# A minibinder on the helices of a DinB family protein

The surface our binder covers belongs to a DinB family protein from Solimonas. It is formed by two helical stretches, far apart in sequence, where alanines, prolines and larger nonpolar side chains lie among histidines and arginines.

The target sequence is: MKSRPSFADVIDFNAAVVGQGRRLTEQLISRVETFSAAIGPHLRHIIEHYEALLDRQPGALVDYDHRARDRSVERNPDVAQQRLDSIVTKLRALAGHRPDEAVSVGFSIGIEGSDFHVSVSSLARELNFVASHAIHHYALIRPIALAAGLTLPDEFGKAPETVRHERLQWTN

Our starting minibinder, 77 residues long, is: MSLDEFVRELARRLTNFVRRKYGTIIPPEYLYLPIRRAQRQYDENDGGPGEFRRRYSRRLSEKELLEVHTRVSLAAA

Structure prediction before any mutation:
Amino acid sequence: MKSRPSFADVIDFNAAVVGQGRRLTEQLISRVETFSAAIGPHLRHIIEHYEALLDRQPGALVDYDHRARDRSVERNPDVAQQRLDSIVTKLRALAGHRPDEAVSVGFSIGIEGSDFHVSVSSLARELNFVASHAIHHYALIRPIALAAGLTLPDEFGKAPETVRHERLQWTN
Amino acid sequence: MSLDEFVRELARRLTNFVRRKYGTIIPPEYLYLPIRRAQRQYDENDGGPGEFRRRYSRRLSEKELLEVHTRVSLAAA
């Protein structure tokens, strides 16, 4: 019988996902043009989503679509690396929080985003969302990074269910 | 072929290429909007009306497939 994930498991998963990006930046420190041209914009997008959630003020609205778009992050792998390290620290600081802590999320709805809505979500649900968002960007990055000669773990850019399915295809 | 047919076919070609060559699994529907954005950006800034579709409706080498994947993925970011 499959055990239910704890909040600690959700935090650990998010830290692992952010860690994949951090290890990617390690390989790109000396390859700034490769980073800025094709990978940095994806990492900036990931970083900004995590920061929108983790840096929220109590009771404040999270709006993933209204981001600062800090170009130093997308242009400089050392800046991106520093921001990813800070995100891991903030994730670990969530250990005393409740997974059902309310998080207000704003988003645009309707044709061409003409309406704006606020919804109440939970911290655990938003952590799952930003991790899934990051994995989606890693999947887009994976062919580019491999073609550039970078080393990636097999799970890079793969959803957990995809990783589990691939491992089950390997039997005695 | 129509724009919709082109978008679906290019998404299929890109996702098959990245799966075969790099082991990357991307559902083709995740690329539909990025391809439309890349097409508009290319036609407006680089090639002129209809040129993205003309350029990428033909047979593409693996190098060209990687180049268009890179362009499409950046339009997603």

The binder meets the target stretch from H136 to A147 with helix 1, the following loop, helix 2 and helix 4. The end of helix 4 and the tail reach target A38, P41 and H42.

Every structure and every shift in binding here comes from computation, not experiment. We compare each mutant with the parent, meaning the best design so far.

## Helix 1, the loop and helix 2

Can you explain what Y22W does to binding? It is predicted to impair binding severely. Binder Y22, in helix 1, lies against target P143, L146 and A147 and makes a backbone hydrogen bond to R142. Tryptophan keeps only P143 and L146, the binder shifts, and helix 4 loses contacts too. The larger ring probably cannot fit without displacing its surroundings.

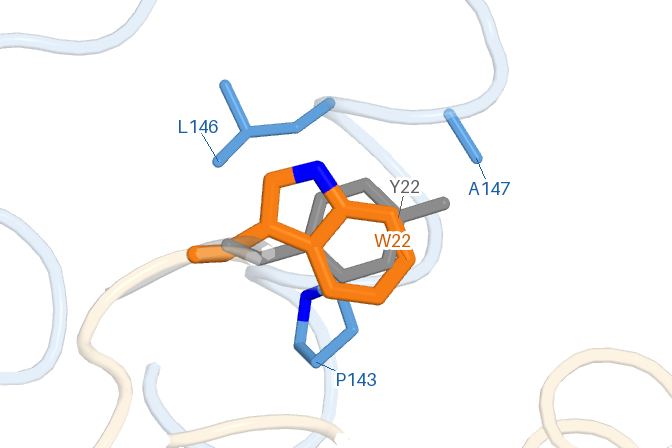
Y22W beside target P143, L146 and A147, with the old side chain gray, the new one orange and target residues blue. Here and below, any dashes link polar atoms that lie close in one sampled model; the text goes by what most predictions agree on, which may be fewer bonds.

Does T24L weaken binding? Yes, the prediction is that it does, by a lot. In the loop, binder T24 touches target A139, R142 and P143 and hydrogen-bonds to R142. The mutant cannot be placed reliably on the target, so we can only infer that leucine's extra bulk or missing hydroxyl is responsible.

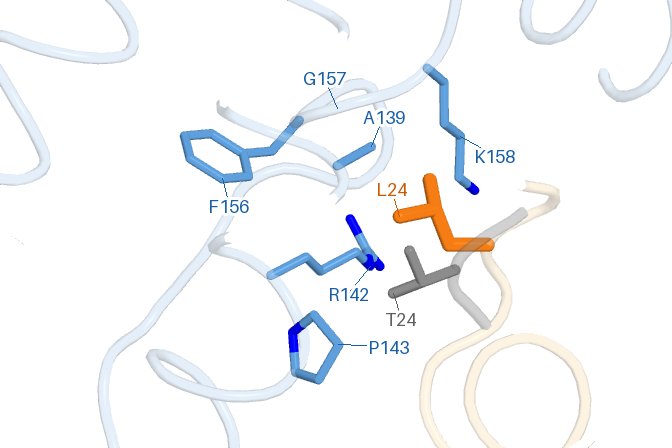
T24L with target A139, R142, P143 and F156 to K158.

So if I introduce Y30W, does binding go down? No, predicted binding goes up. In binder helix 2, either ring rests on target H136, and the broader indole may cover that histidine better. The gain comes even though binder L66 loses target P143 and binder S73 loses target L140. This mutant becomes the parent.

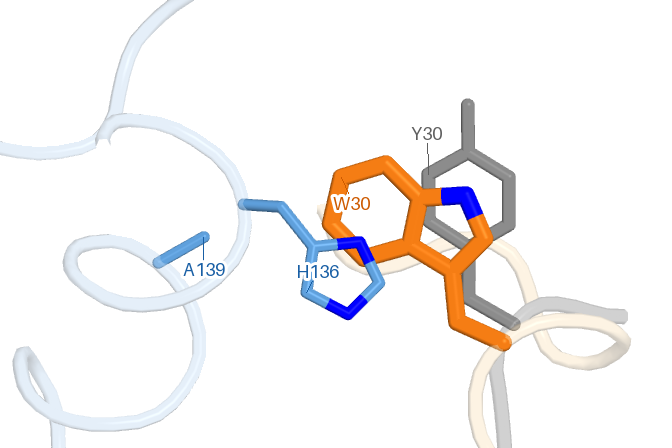
Y30W with target H136 and A139.

## Helix 4 and the tail

How would you describe the impact of L66R on binding? Strongly negative, by the prediction. Binder L66, in helix 4, sits against target A147, whereas arginine finds no lasting partner. Binder H69 also loses its hydrogen bond to the backbone of target L140, and binder T70 leaves target I144. A long, charged side chain seems to unsettle the helix on this nonpolar patch.

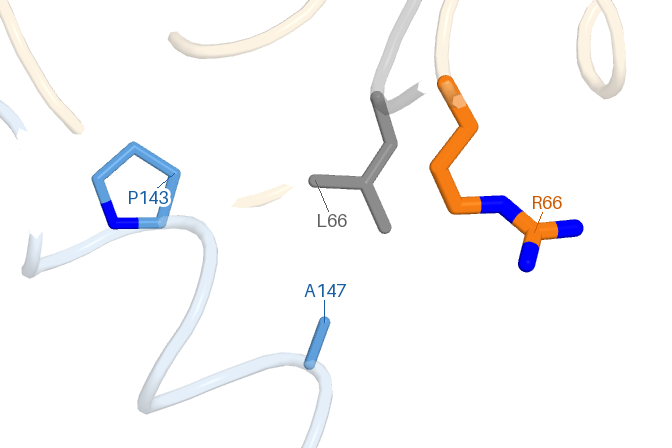
L66R with target P143 and A147.

What does L74Q do to binding? It is expected to impair it. Farther along helix 4, binder L74 covers target A38 and P41. Glutamine trades that packing for a hydrogen bond to the backbone of target A37, while binder L66 regains target P143. Apparently these do not repay the loss of leucine's nonpolar fit.

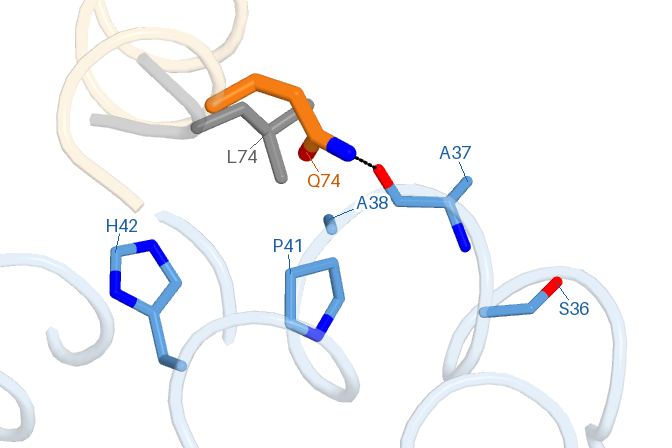
L74Q with target S36, A37, A38, P41 and H42.

Does A77N weaken binding? Yes, computed binding falls sharply. A77, the binder's last residue, tucks its methyl group against target P41 and H42. Asparagine yields no trustworthy arrangement of the complex, so there are no new contacts to explain the loss. The parent still carries only Y30W.

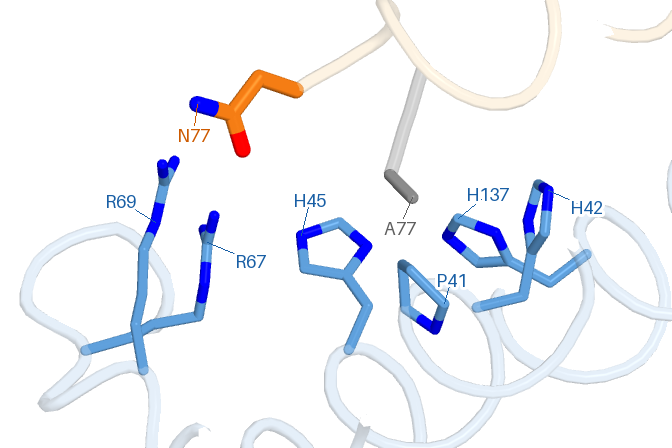
A77N laid onto the parent's pose, with target residues including P41, H42 and H45.

## Helix 2 and the loop's edge

So if I introduce R40I, does binding go down? No, it holds about steady in the prediction. Position 40 is in binder helix 2, and neither arginine nor isoleucine keeps up any contact with the target. That probably explains why so different a side chain matters so little. We keep R40.

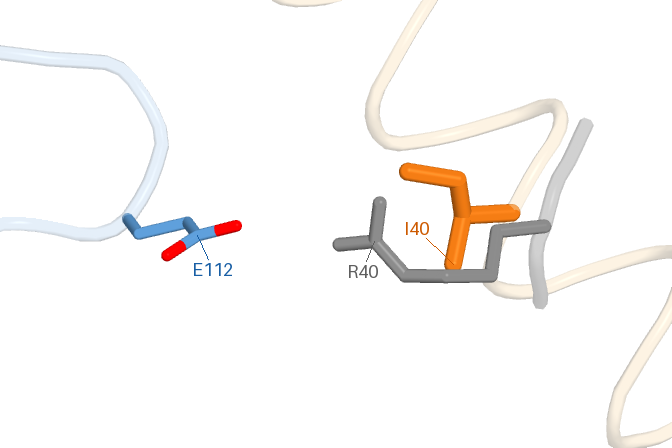
R40I with target E112.

How would you describe the impact of G23R? Positive, as modelled. Binder G23, in the loop after helix 1, only grazes target R142, and arginine only grazes R142 and K158. Both are positively charged, like arginine itself, so these contacts do not explain the gain. The parent is now Y30W+G23R.

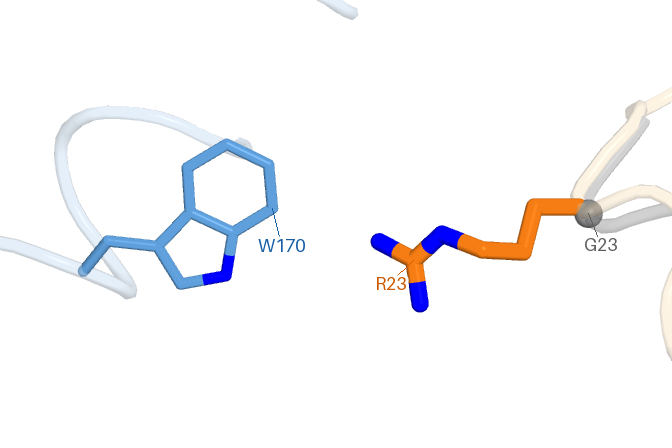
G23R with target W170.

## The tail beside the target's histidines

Can you explain what A77F does to binding? It leaves predicted binding about unchanged. Phenylalanine keeps alanine's contacts with target P41 and H42 and adds H45 and H137. Nearby, binder S73 exchanges its backbone hydrogen bond to target H42 for another bond to that residue and regains target L140, while binder L74 loses a contact with target A37. Touching more residues need not help, and we keep alanine.

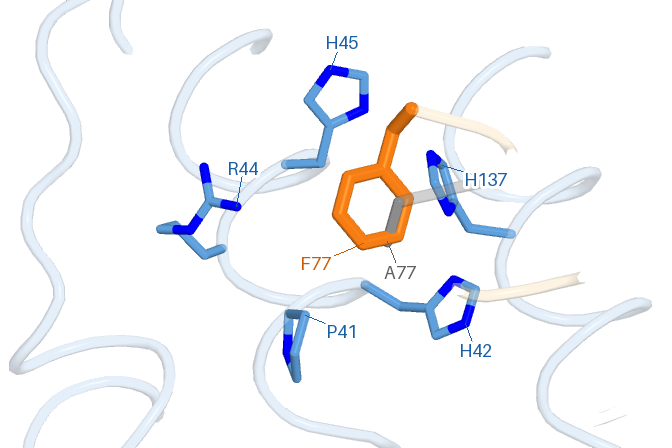
A77F with target P41, H42, R44, H45 and H137.

Does A77T weaken binding? No, it is predicted to strengthen it. Threonine retains target P41 and H42, and adds both packing and a backbone hydrogen bond with H45. Binder S73 and L74 change just as they do with phenylalanine, which suggests that the gain lies in threonine's compact fit or its bond to H45. The parent becomes Y30W+G23R+A77T.

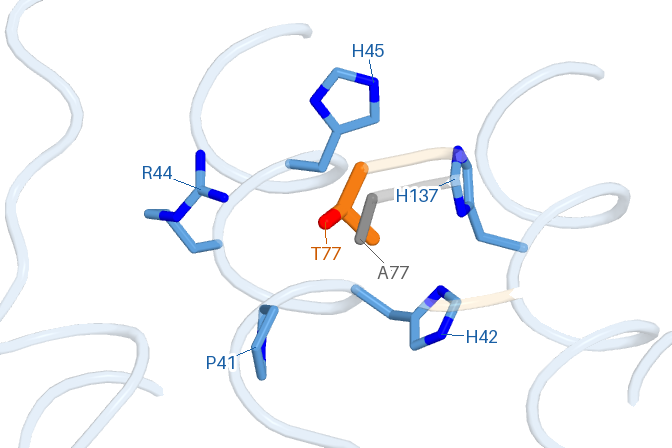
A77T with target P41, H42, R44, H45 and H137.

## The loop and its flanking rings

So if I introduce I26L, does binding go down? No, it is expected to stay roughly level. At this binder loop position, both isomers rest on target A139 and L140. The patch appears to accept either branching pattern in a nonpolar side chain of this size. I26 stays.

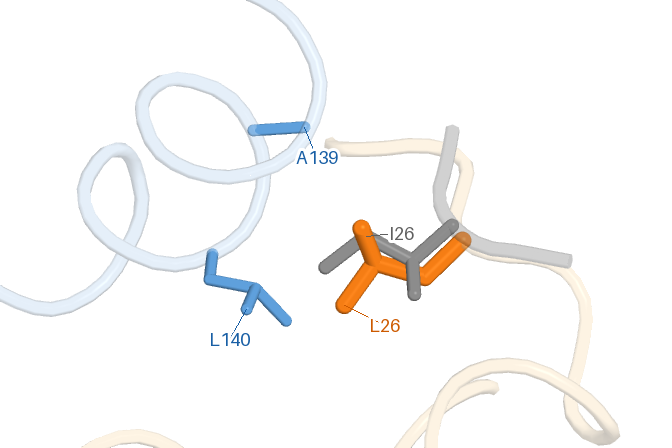
I26L with target A139 and L140.

How would you describe the impact of Y22K on binding? Heavily negative, as computed. The parent's tyrosine covers target P143, L146 and A147, while lysine lies along R142, P143 and L146. Binder T24 loses its hydrogen bond to target R142, and binder T77 its packing on target H45. With tryptophan also faring badly, the site seems to prefer a ring of tyrosine's size.

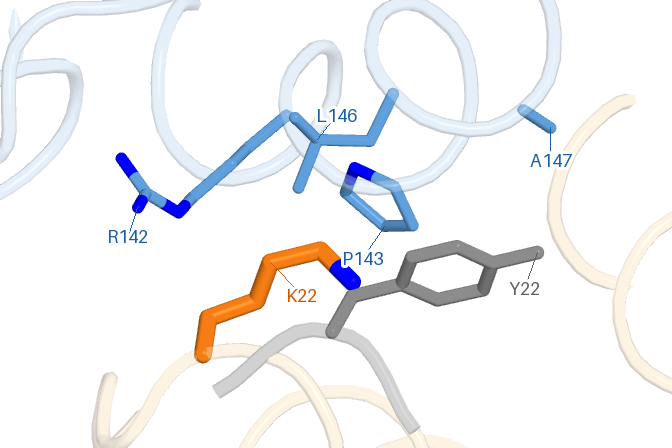
Y22K with target R142, P143, L146 and A147.

What does W30E do to binding? It greatly impairs modelled binding. Binder W30 leans on target H136, but glutamate makes no stable contact, and binder T77 again loses its packing on target H45. Taken with the tyrosine comparison, this suggests that aromatic surface is what counts here. We keep tryptophan.

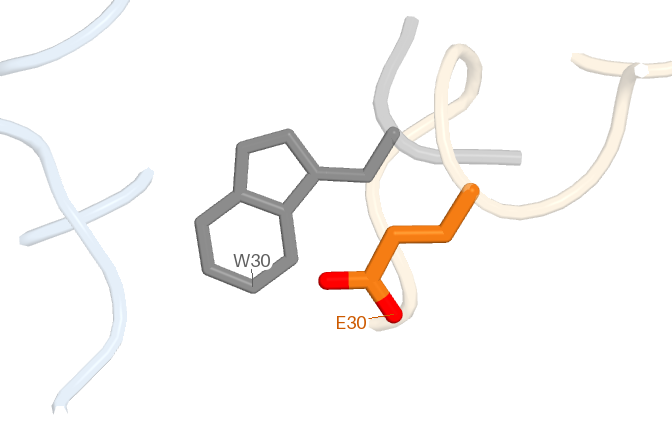
W30E, with the parent laid onto the mutant's pose.

Does R23Q weaken binding? No, predicted binding looks essentially unaffected. In this parent, binder R23 merely brushes target R142, and glutamine brushes R142 and K158. The advantage over glycine therefore seems not to need a positive charge. Perhaps either side chain makes the loop less flexible. R23 stays.

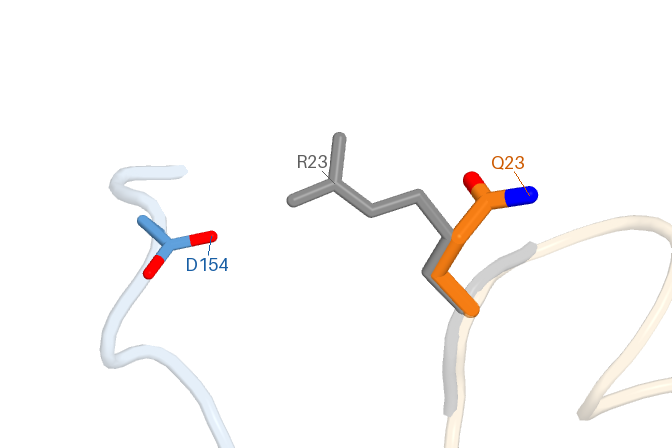
R23Q with target D154.

## The tail beside target P41

So if I introduce T77L, does binding go down? No, it is computed to hold about steady. Like threonine, leucine lies against target P41, H42 and H45, but the backbone hydrogen bond moves from H45 to target R69, and binder S73 loses target L140. Neither threonine's hydroxyl nor the bond to H45 appears indispensable. We keep T77.

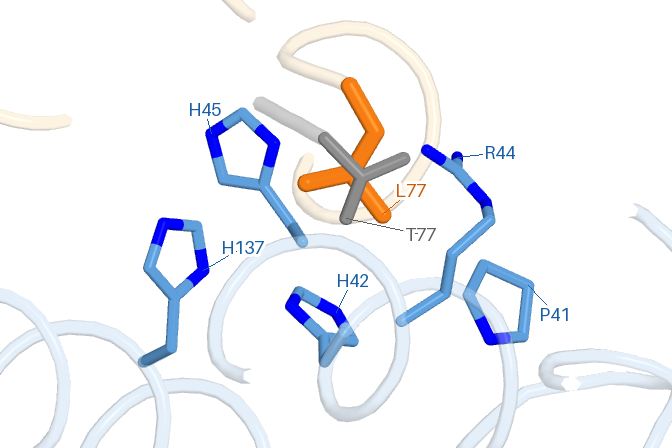
T77L with target P41, H42, R44, H45 and H137.

## The whole interface

The best design is Y30W+G23R+A77T, predicted to bind far better than the start, with a confidently modelled interface.

Its sequence is: MSLDEFVRELARRLTNFVRRKYRTIIPPEWLYLPIRRAQRQYDENDGGPGEFRRRYSRRLSEKELLEVHTRVSLAAT

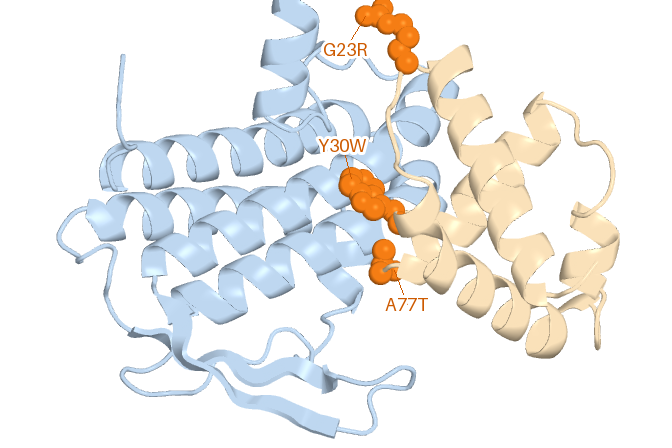
The final complex, with the target pale blue, the binder pale orange and the side chains changed by Y30W+G23R+A77T as orange spheres.

What, then, does this target want? The predictions favor nonpolar cover from target A139 to A147, supplied by binder V18, Y22, I26 and L66. Binder T24, H69, T70 and S73 add packing, with hydrogen bonds from T24 to target R142, H69 to the backbone of target L140, and S73 to target H42. For binder V18, H69, T70 and S73, our evidence is contacts alone.

On the binder, the predictions favor tyrosine at 22, threonine at 24, tryptophan at 30, and leucines at 66 and 74. There is more freedom elsewhere: arginine or glutamine at 23, isoleucine or leucine at 26, and threonine or leucine at 77. They argue against a bulkier ring at 22, leucine at 24, charged side chains at 22, 30 or 66, glutamine at 74 and asparagine at 77.